The target is the archaeal 50S ribosomal protein L14e.

Target sequence: MIIMEIGRVCIKTKGREAGQKVVVLSDVKSGKVLVDGEKVKRKECNVLHLFPLKDKVSVGKDAKHEEVVKVLKG

Starting antibody Fv, with VH and VL each numbered sequentially: VH: QVQLVQSGAEVKKPGASVKVSCKASGYTFTSLTINWVRQATGQGLEWMGWILPKYGLTGYAQKFQGRVTMTRNTSISTAYMELSSLRSEDTAVYYCARDKEEKDAWVFDYWGQGTTVTVSS VL: QSVLTQPPSVSAAPGQKVTISCSGSSSNIGKNSVSWYQQLPGTAPKLLIYDNDERASGIPDRFSGSKSGTSATLGITGLQTGDEADYYCGTEEDNINNPVVFGGGTKLTVL

The two are predicted to dock like this:
Amino acid sequence: MIIMEIGRVCIKTKGREAGQKVVVLSDVKSGKVLVDGEKVKRKECNVLHLFPLKDKVSVGKDAKHEEVVKVLKG
Amino acid sequence: QVQLVQSGAEVKKPGASVKVSCKASGYTFTSLTINWVRQATGQGLEWMGWILPKYGLTGYAQKFQGRVTMTRNTSISTAYMELSSLRSEDTAVYYCARDKEEKDAWVFDYWGQGTTVTVSS
Amino acid sequence: QSVLTQPPSVSAAPGQKVTISCSGSSSNIGKNSVSWYQQLPGTAPKLLIYDNDERASGIPDRFSGSKSGTSATLGITGLQTGDEADYYCGTEEDNINNPVVFGGGTKLTVL
Repeated sequence: MIIMEIGRVCIKTKGREAGQKVVVLSDVKSGKVLVDGEKVKRKECNVLHLFPLKDKVSVGKDAKHEEVVKVLKG
Repeated sequence: QVQLVQSGAEVKKPGASVKVSCKASGYTFTSLTINWVRQATGQGLEWMGWILPKYGLTGYAQKFQGRVTMTRNTSISTAYMELSSLRSEDTAVYYCARDKEEKDAWVFDYWGQGTTVTVSS
Repeated sequence: QSVLTQPPSVSAAPGQKVTISCSGSSSNIGKNSVSWYQQLPGTAPKLLIYDNDERASGIPDRFSGSKSGTSATLGITGLQTGDEADYYCGTEEDNINNPVVFGGGTKLTVL
């Protein structure tokens, strides 16, 4: 079962960044999660606008952008 | 001059399948989702699903899960919707529609002209 | 039955104003933006309004939108015979199995 949780890798499906990979950095609250990615500025995103992948990376909720980029490339 | 041009009308028998095409031009095909929406005669709009052409990722309305397949060919900027096990209640006009650029929302700014699919014995 | 409720029809004389309502719930209009589409007879829908009150490109300012609570309204002033069409509201539903919902449509007659 693929769960929307911290470290989950997703593809954004909406907006200018559609098709970009992001990492989930928060629990789901009111249908949104905090995301960050190499080409996606850290922001809240509607979970229905994310396609969760099987991949999960090791990051904490306080990970800096450079850490997120590193784990997405690694 | 964004355009979505769909394939022509289809007449099918119950139990058959139909595959409707939607050729996009005037924008970067891989960058925006294509949605499929149908409309039975004299009825409202019914969303069927989306495809993100960059990866071929899809999401389908539960009503159509198991009967619908959305695909694309990025080399010719064309999206496809195939509906199988057709019934008379699938008689409708089928539209492709593009997500509005730069909106994190379900907003469809360009629509194809529609493809009439008639299912009759 | 549509998730979003619209009146089946409205009418008014040329030059007059009409409003078309779209009633939803906290799981759709209450938390998500509303779009409006015009469907002229025999044609595909055309985007009129998005983000509750933003006009799409090329749409004259006699078309307006608003949202309050779980309801949205399309306003059309200076009615013309060419405005005779079906009008649909649309929004996101908080439901992964059917996240895109439309109203049942409103037929506008200009008499």

All structures and effects on binding described here are inferred by computation, not measured.

The first trial introduces VH L52F in CDR-H2, and the variant is expected to be a stronger binder than the starting design. Leucine only grazes target I11, K12 and G19, whereas phenylalanine rests against target A18 and G19. The larger ring probably reaches a surface that these small residues leave exposed. Although VH D99 loses its packing against target K14, the mutation is carried forward.

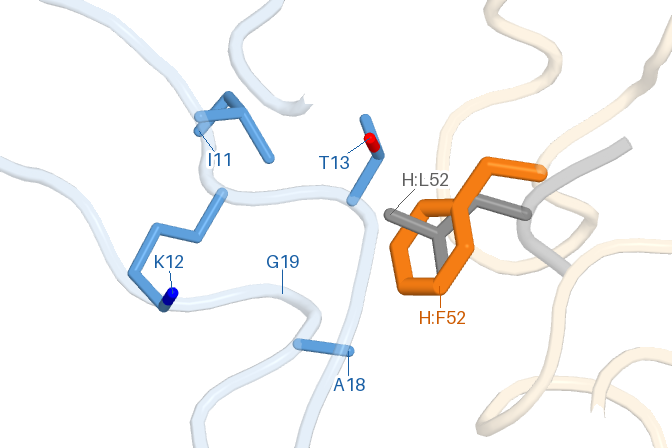
VH L52F beside target I11, K12, T13, A18 and G19, with the old side chain in gray, the new one in orange and target residues in blue. Only one of the repeated predictions is pictured each time, with dashes for its possible hydrogen bonds; a bond that most other predictions lack is treated as absent in the text.

Next, VH D99Y in CDR-H3 is combined with VL I96W in CDR-L3, and a much weaker binder is expected. In the best design so far, the aspartate forms a salt bridge with target K14 and the isoleucine lies against target L48. The variant cannot be placed reliably on the target. Lost charge pairing and added bulk are both plausible causes, and neither mutation is kept.

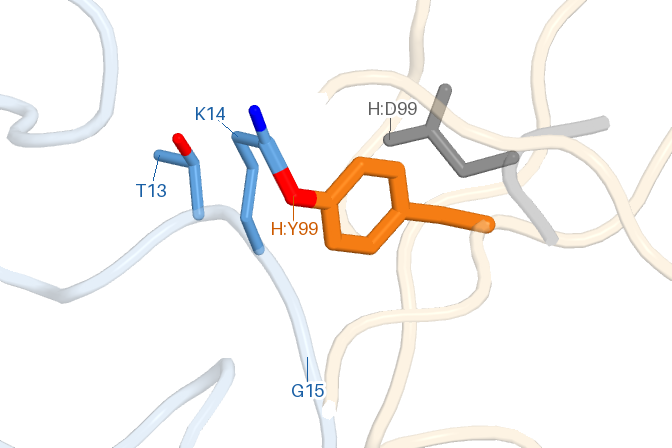
VH D99Y with target T13, K14 and G15.

With VH D104N, also in CDR-H3, the design is expected to be a weaker binder. Aspartate makes a salt bridge with target K12 and a hydrogen bond to the backbone of target G15; asparagine merely brushes target K12, K14, G15 and H49. Since the two side chains are similar in shape, the charge appears to be what matters. Aspartate stays.

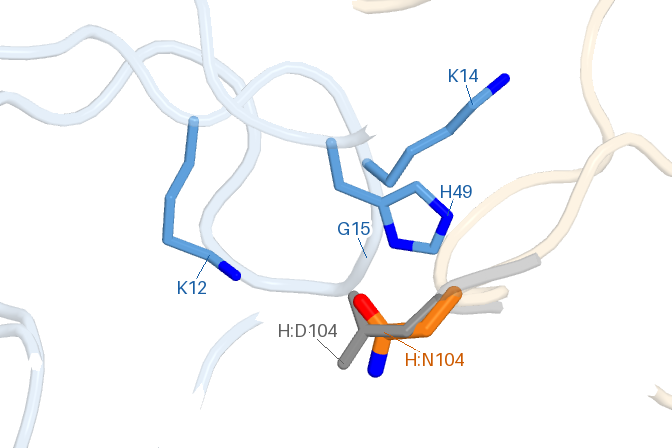
VH D104N among target K12, K14, G15 and H49.

The adjacent CDR-H3 mutations VH W106F and V107L together give what is expected to be a stronger binder. Phenylalanine keeps the tryptophan's contact with target K14 and adds target H49, while neither residue at VH 107 touches the target consistently. VH D99 and D104 now also pack against target K14, and VL E92 shifts its packing from target L48 to H49. The smaller ring may let the loop settle closer, but the two contributions cannot be separated. Both mutations are retained.

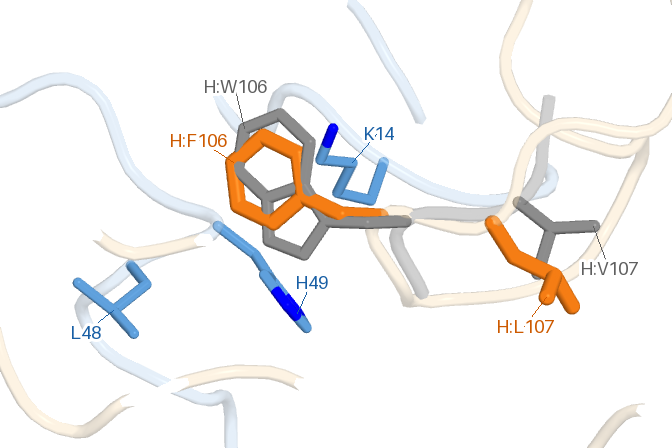
VH W106F and V107L with target K14, L48 and H49.

VH A105N, in the same loop, is expected to yield a weaker binder than the best design so far. Alanine and asparagine alike make only glancing contact with target K14 and H49. The neighbouring VH D104 gains a backbone hydrogen bond to target H49 and stops packing against target K14. This suggests a shift in the loop but does not clearly explain the loss. Alanine is kept.

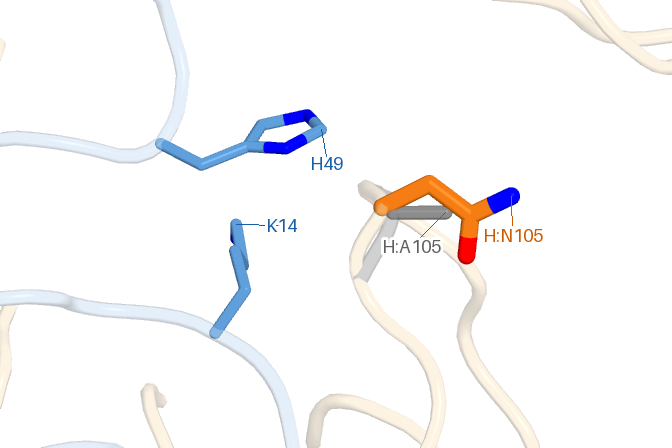
VH A105N near target K14 and H49.

Pairing the reversion VH F52L with VH A105S is expected to produce a far weaker binder. Packing against target A18 and G19 fades to light contact, while serine, like alanine, scarcely meets the target. Despite some new contacts elsewhere, VH D99 loses its packing against target K14, VH D104 its hydrogen bond to target G15, and VL P99 its contact with target L48. A cost for removing the ring agrees with the first trial, though serine may contribute. The pair is discarded.

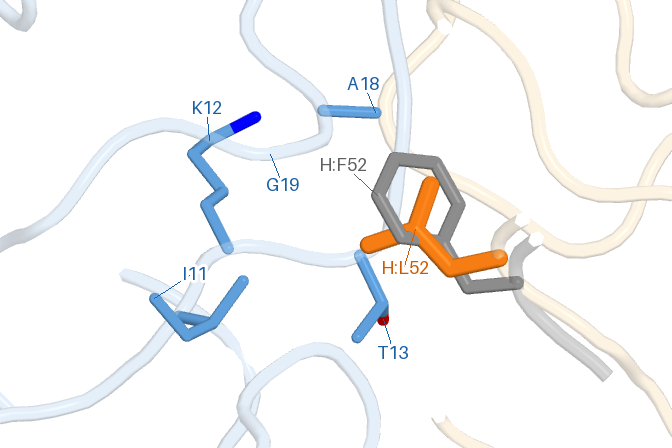
VH F52L with target I11, K12, T13, A18 and G19.

In CDR-H1, VH T33V leaves predicted binding about the same. Threonine forms a hydrogen bond to the backbone of target T13; valine lacks the hydroxyl and only skims target T13 and K14. VH F52 gains contact with target I11 and T13, while VH D104 loses its packing against target K14. The gains and losses may cancel, and the best design so far stands.

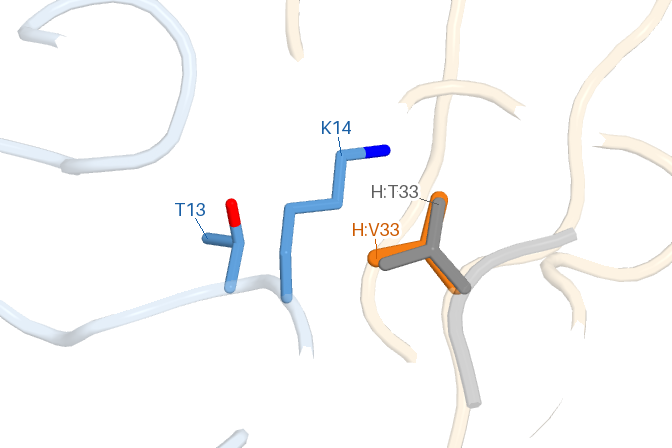
VH T33V beside target T13 and K14.

The VH A105E variant is expected to be neither a stronger nor a weaker binder. Glutamate stays as marginal to target K14 and H49 as alanine, forming no salt bridge with the lysine. An acid apparently gains little from simply being near a positive charge, and the mutation is not adopted.

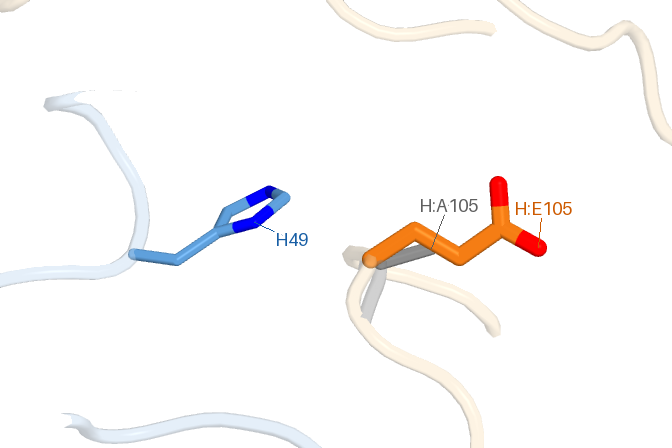
VH A105E with target H49.

When VH T33V is joined by VH D109P in CDR-H3, a stronger binder is expected. Valine trades the threonine's hydrogen bond for packing against target T13, and VH F52 again reaches target I11 and T13. VH E101 gains a main-chain hydrogen bond with target R16, although VH F106 stops packing against target H49. Because T33V alone is neutral, the gain seems to need the proline, by itself or with the valine. VH 109 has no lasting target contact before or after, so proline may act by shaping the loop. Both mutations enter the best design so far.

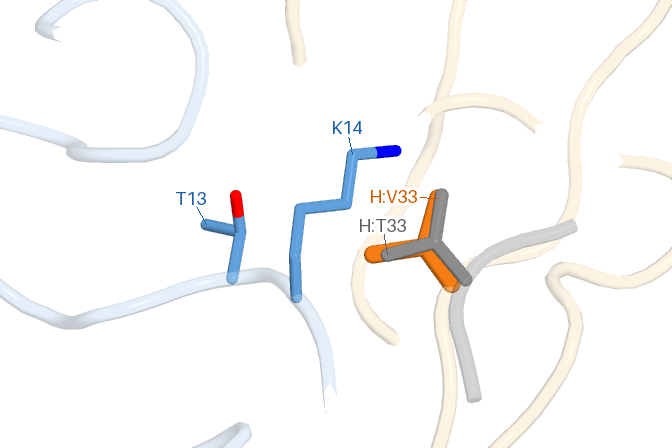
VH T33V with target T13 and K14.

VH F106M is expected to make a much weaker binder. Methionine still lies against target K14, but the bond between VH E101 and target R16 disappears, as does the contact of VL P99 with target L48. A flexible chain may support the surrounding interface less well than a rigid ring. Phenylalanine remains.

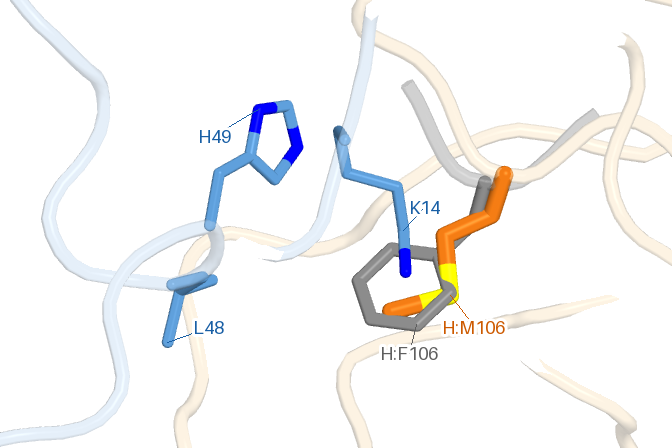
VH F106M near target K14, L48 and H49.

A weaker binder is expected from VH W50M in CDR-H2. Tryptophan covers target T13 and F51, whereas methionine only grazes target K14. VH F106 recovers its contact with target H49, but this apparently cannot replace the broad indole surface, and the mutation is dropped.

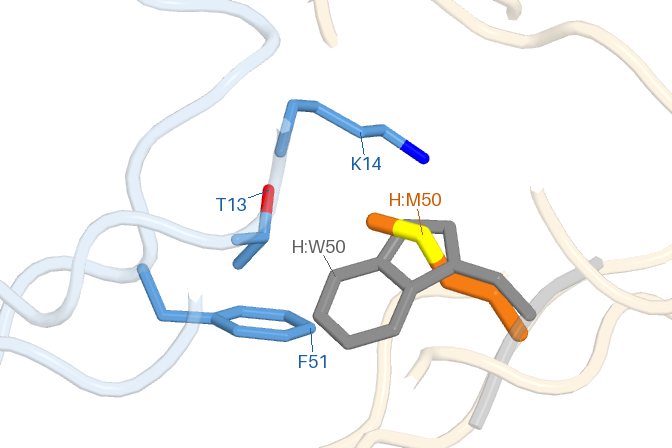
VH W50M with target T13, K14 and F51.

The following trial makes VH F106H, which is expected to be a far weaker binder. Histidine preserves the packing against target K14 and even adds a hydrogen bond to it, so the contacts do not account for the result. One possibility is that burying a smaller, more polar ring costs more than the bond returns. The mutation is set aside.

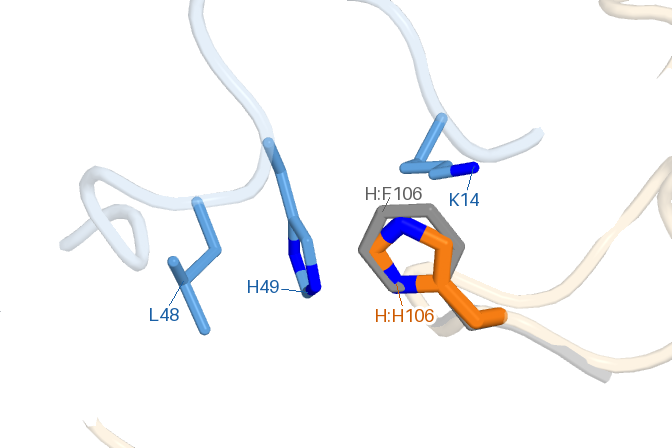
VH F106H beside target K14, L48 and H49.

Combining VH W50L with VL N32T in CDR-L1 gives a design expected to be a much weaker binder. The tryptophan's packing against target T13 and F51 is lost, along with the asparagine's faint contact with target N46, and neither replacement engages the target steadily. VH L57 picks up target L53, but VH E101 loses its bond to target R16. VH W50M points to the missing indole as a likely cause, without excluding a part for VL N32T. Neither mutation is carried forward.

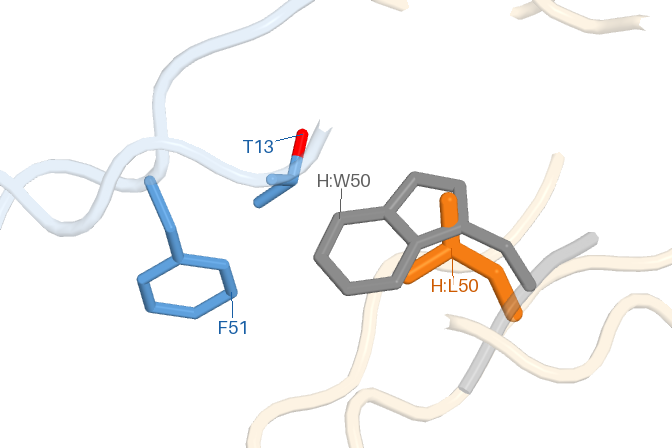
VH W50L with target T13 and F51.

VH A105E together with VL D94N in CDR-L3 is expected to bind about as well as the best design so far. Glutamate again only brushes target K14 and H49, while the light contact of VL 94 moves from target G31 to S30, N46 and L48. VH D104 gains a backbone hydrogen bond to target H49 without evident benefit. Both mutated side chains seem peripheral, and the pair is not kept.

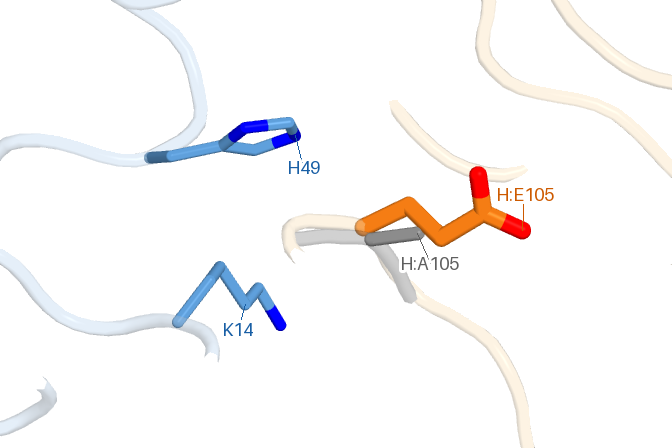
VH A105E near target K14 and H49.

For VH E102I in CDR-H3 with VL E92F in CDR-L3, the expectation is a far weaker binder. Beforehand, VH E102 rests against target R16, and VL E92 both packs against and hydrogen-bonds to target H49. No dependable binding arrangement emerges for the variant. Hydrophobic side chains probably suit these polar partners poorly, though either mutation could dominate. Both glutamates stay.

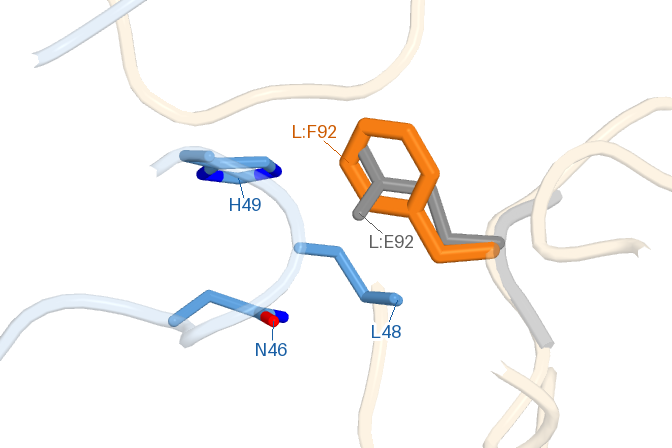
VL E92F, laid onto the earlier design's pose, with target N46, L48 and H49.

The variant carrying VH F52V and F106E is expected to be a much weaker binder. It gives up one ring that spans target I11, T13, A18 and G19 and another that lies against target K14, and its complex cannot be modelled with confidence. Valine is probably too short and glutamate too polar, although their effects are not separated. Neither is adopted.

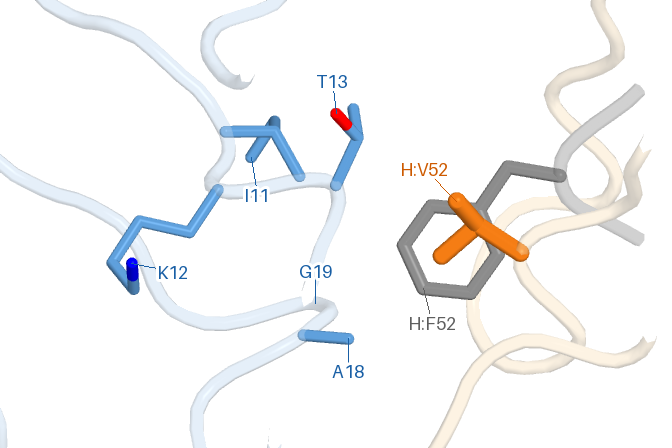
VH F52V with target I11, K12, T13, A18 and G19.

The best design overall comes from the ninth trial and carries VH T33V, L52F, W106F, V107L and D109P, with VL unchanged. It is expected to be a far stronger binder than the starting design, and its interface is predicted with confidence.

Final sequence: VH: QVQLVQSGAEVKKPGASVKVSCKASGYTFTSLVINWVRQATGQGLEWMGWIFPKYGLTGYAQKFQGRVTMTRNTSISTAYMELSSLRSEDTAVYYCARDKEEKDAFLFPYWGQGTTVTVSS VL: QSVLTQPPSVSAAPGQKVTISCSGSSSNIGKNSVSWYQQLPGTAPKLLIYDNDERASGIPDRFSGSKSGTSATLGITGLQTGDEADYYCGTEEDNINNPVVFGGGTKLTVL

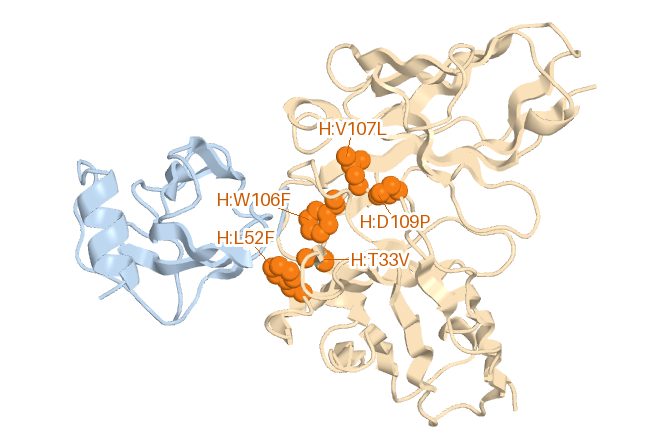
The final complex, with the target in pale blue, the binder in pale orange and the side chains that differ from the start as orange spheres.

Against L14e, the predictions favor an aromatic, hydrophobic surface alongside an acidic CDR-H3. VH W50 and F52, accompanied by V33, Y55 and L57, cover target I11, T13, A18, G19 and F51. VH D99 and D104 form salt bridges with target K14 and K12 respectively, and VH 106 does better against target K14 as phenylalanine than as methionine or histidine. The backbones of VH E101 and K103 pair with those of target R16 and G15, and VH E102 rests on target R16. Away from the contact surface, proline is favored at VH 109, at least alongside VH V33. VL E92 supplies a polar partner for target H49, VL K31 bonds to the backbone of target S30, and VL I96 and P99 provide nonpolar contact with target L48.

The predictions disfavor replacing the rings at VH 50, 52 or 106 with aliphatic or more polar side chains, and neutralizing VH D104. On the evidence of paired mutations only, they also disfavor exchanging the other contacting acids for bulky hydrophobic residues. At the marginal VH 105, glutamate brings no predicted gain and asparagine a loss, so alanine suffices.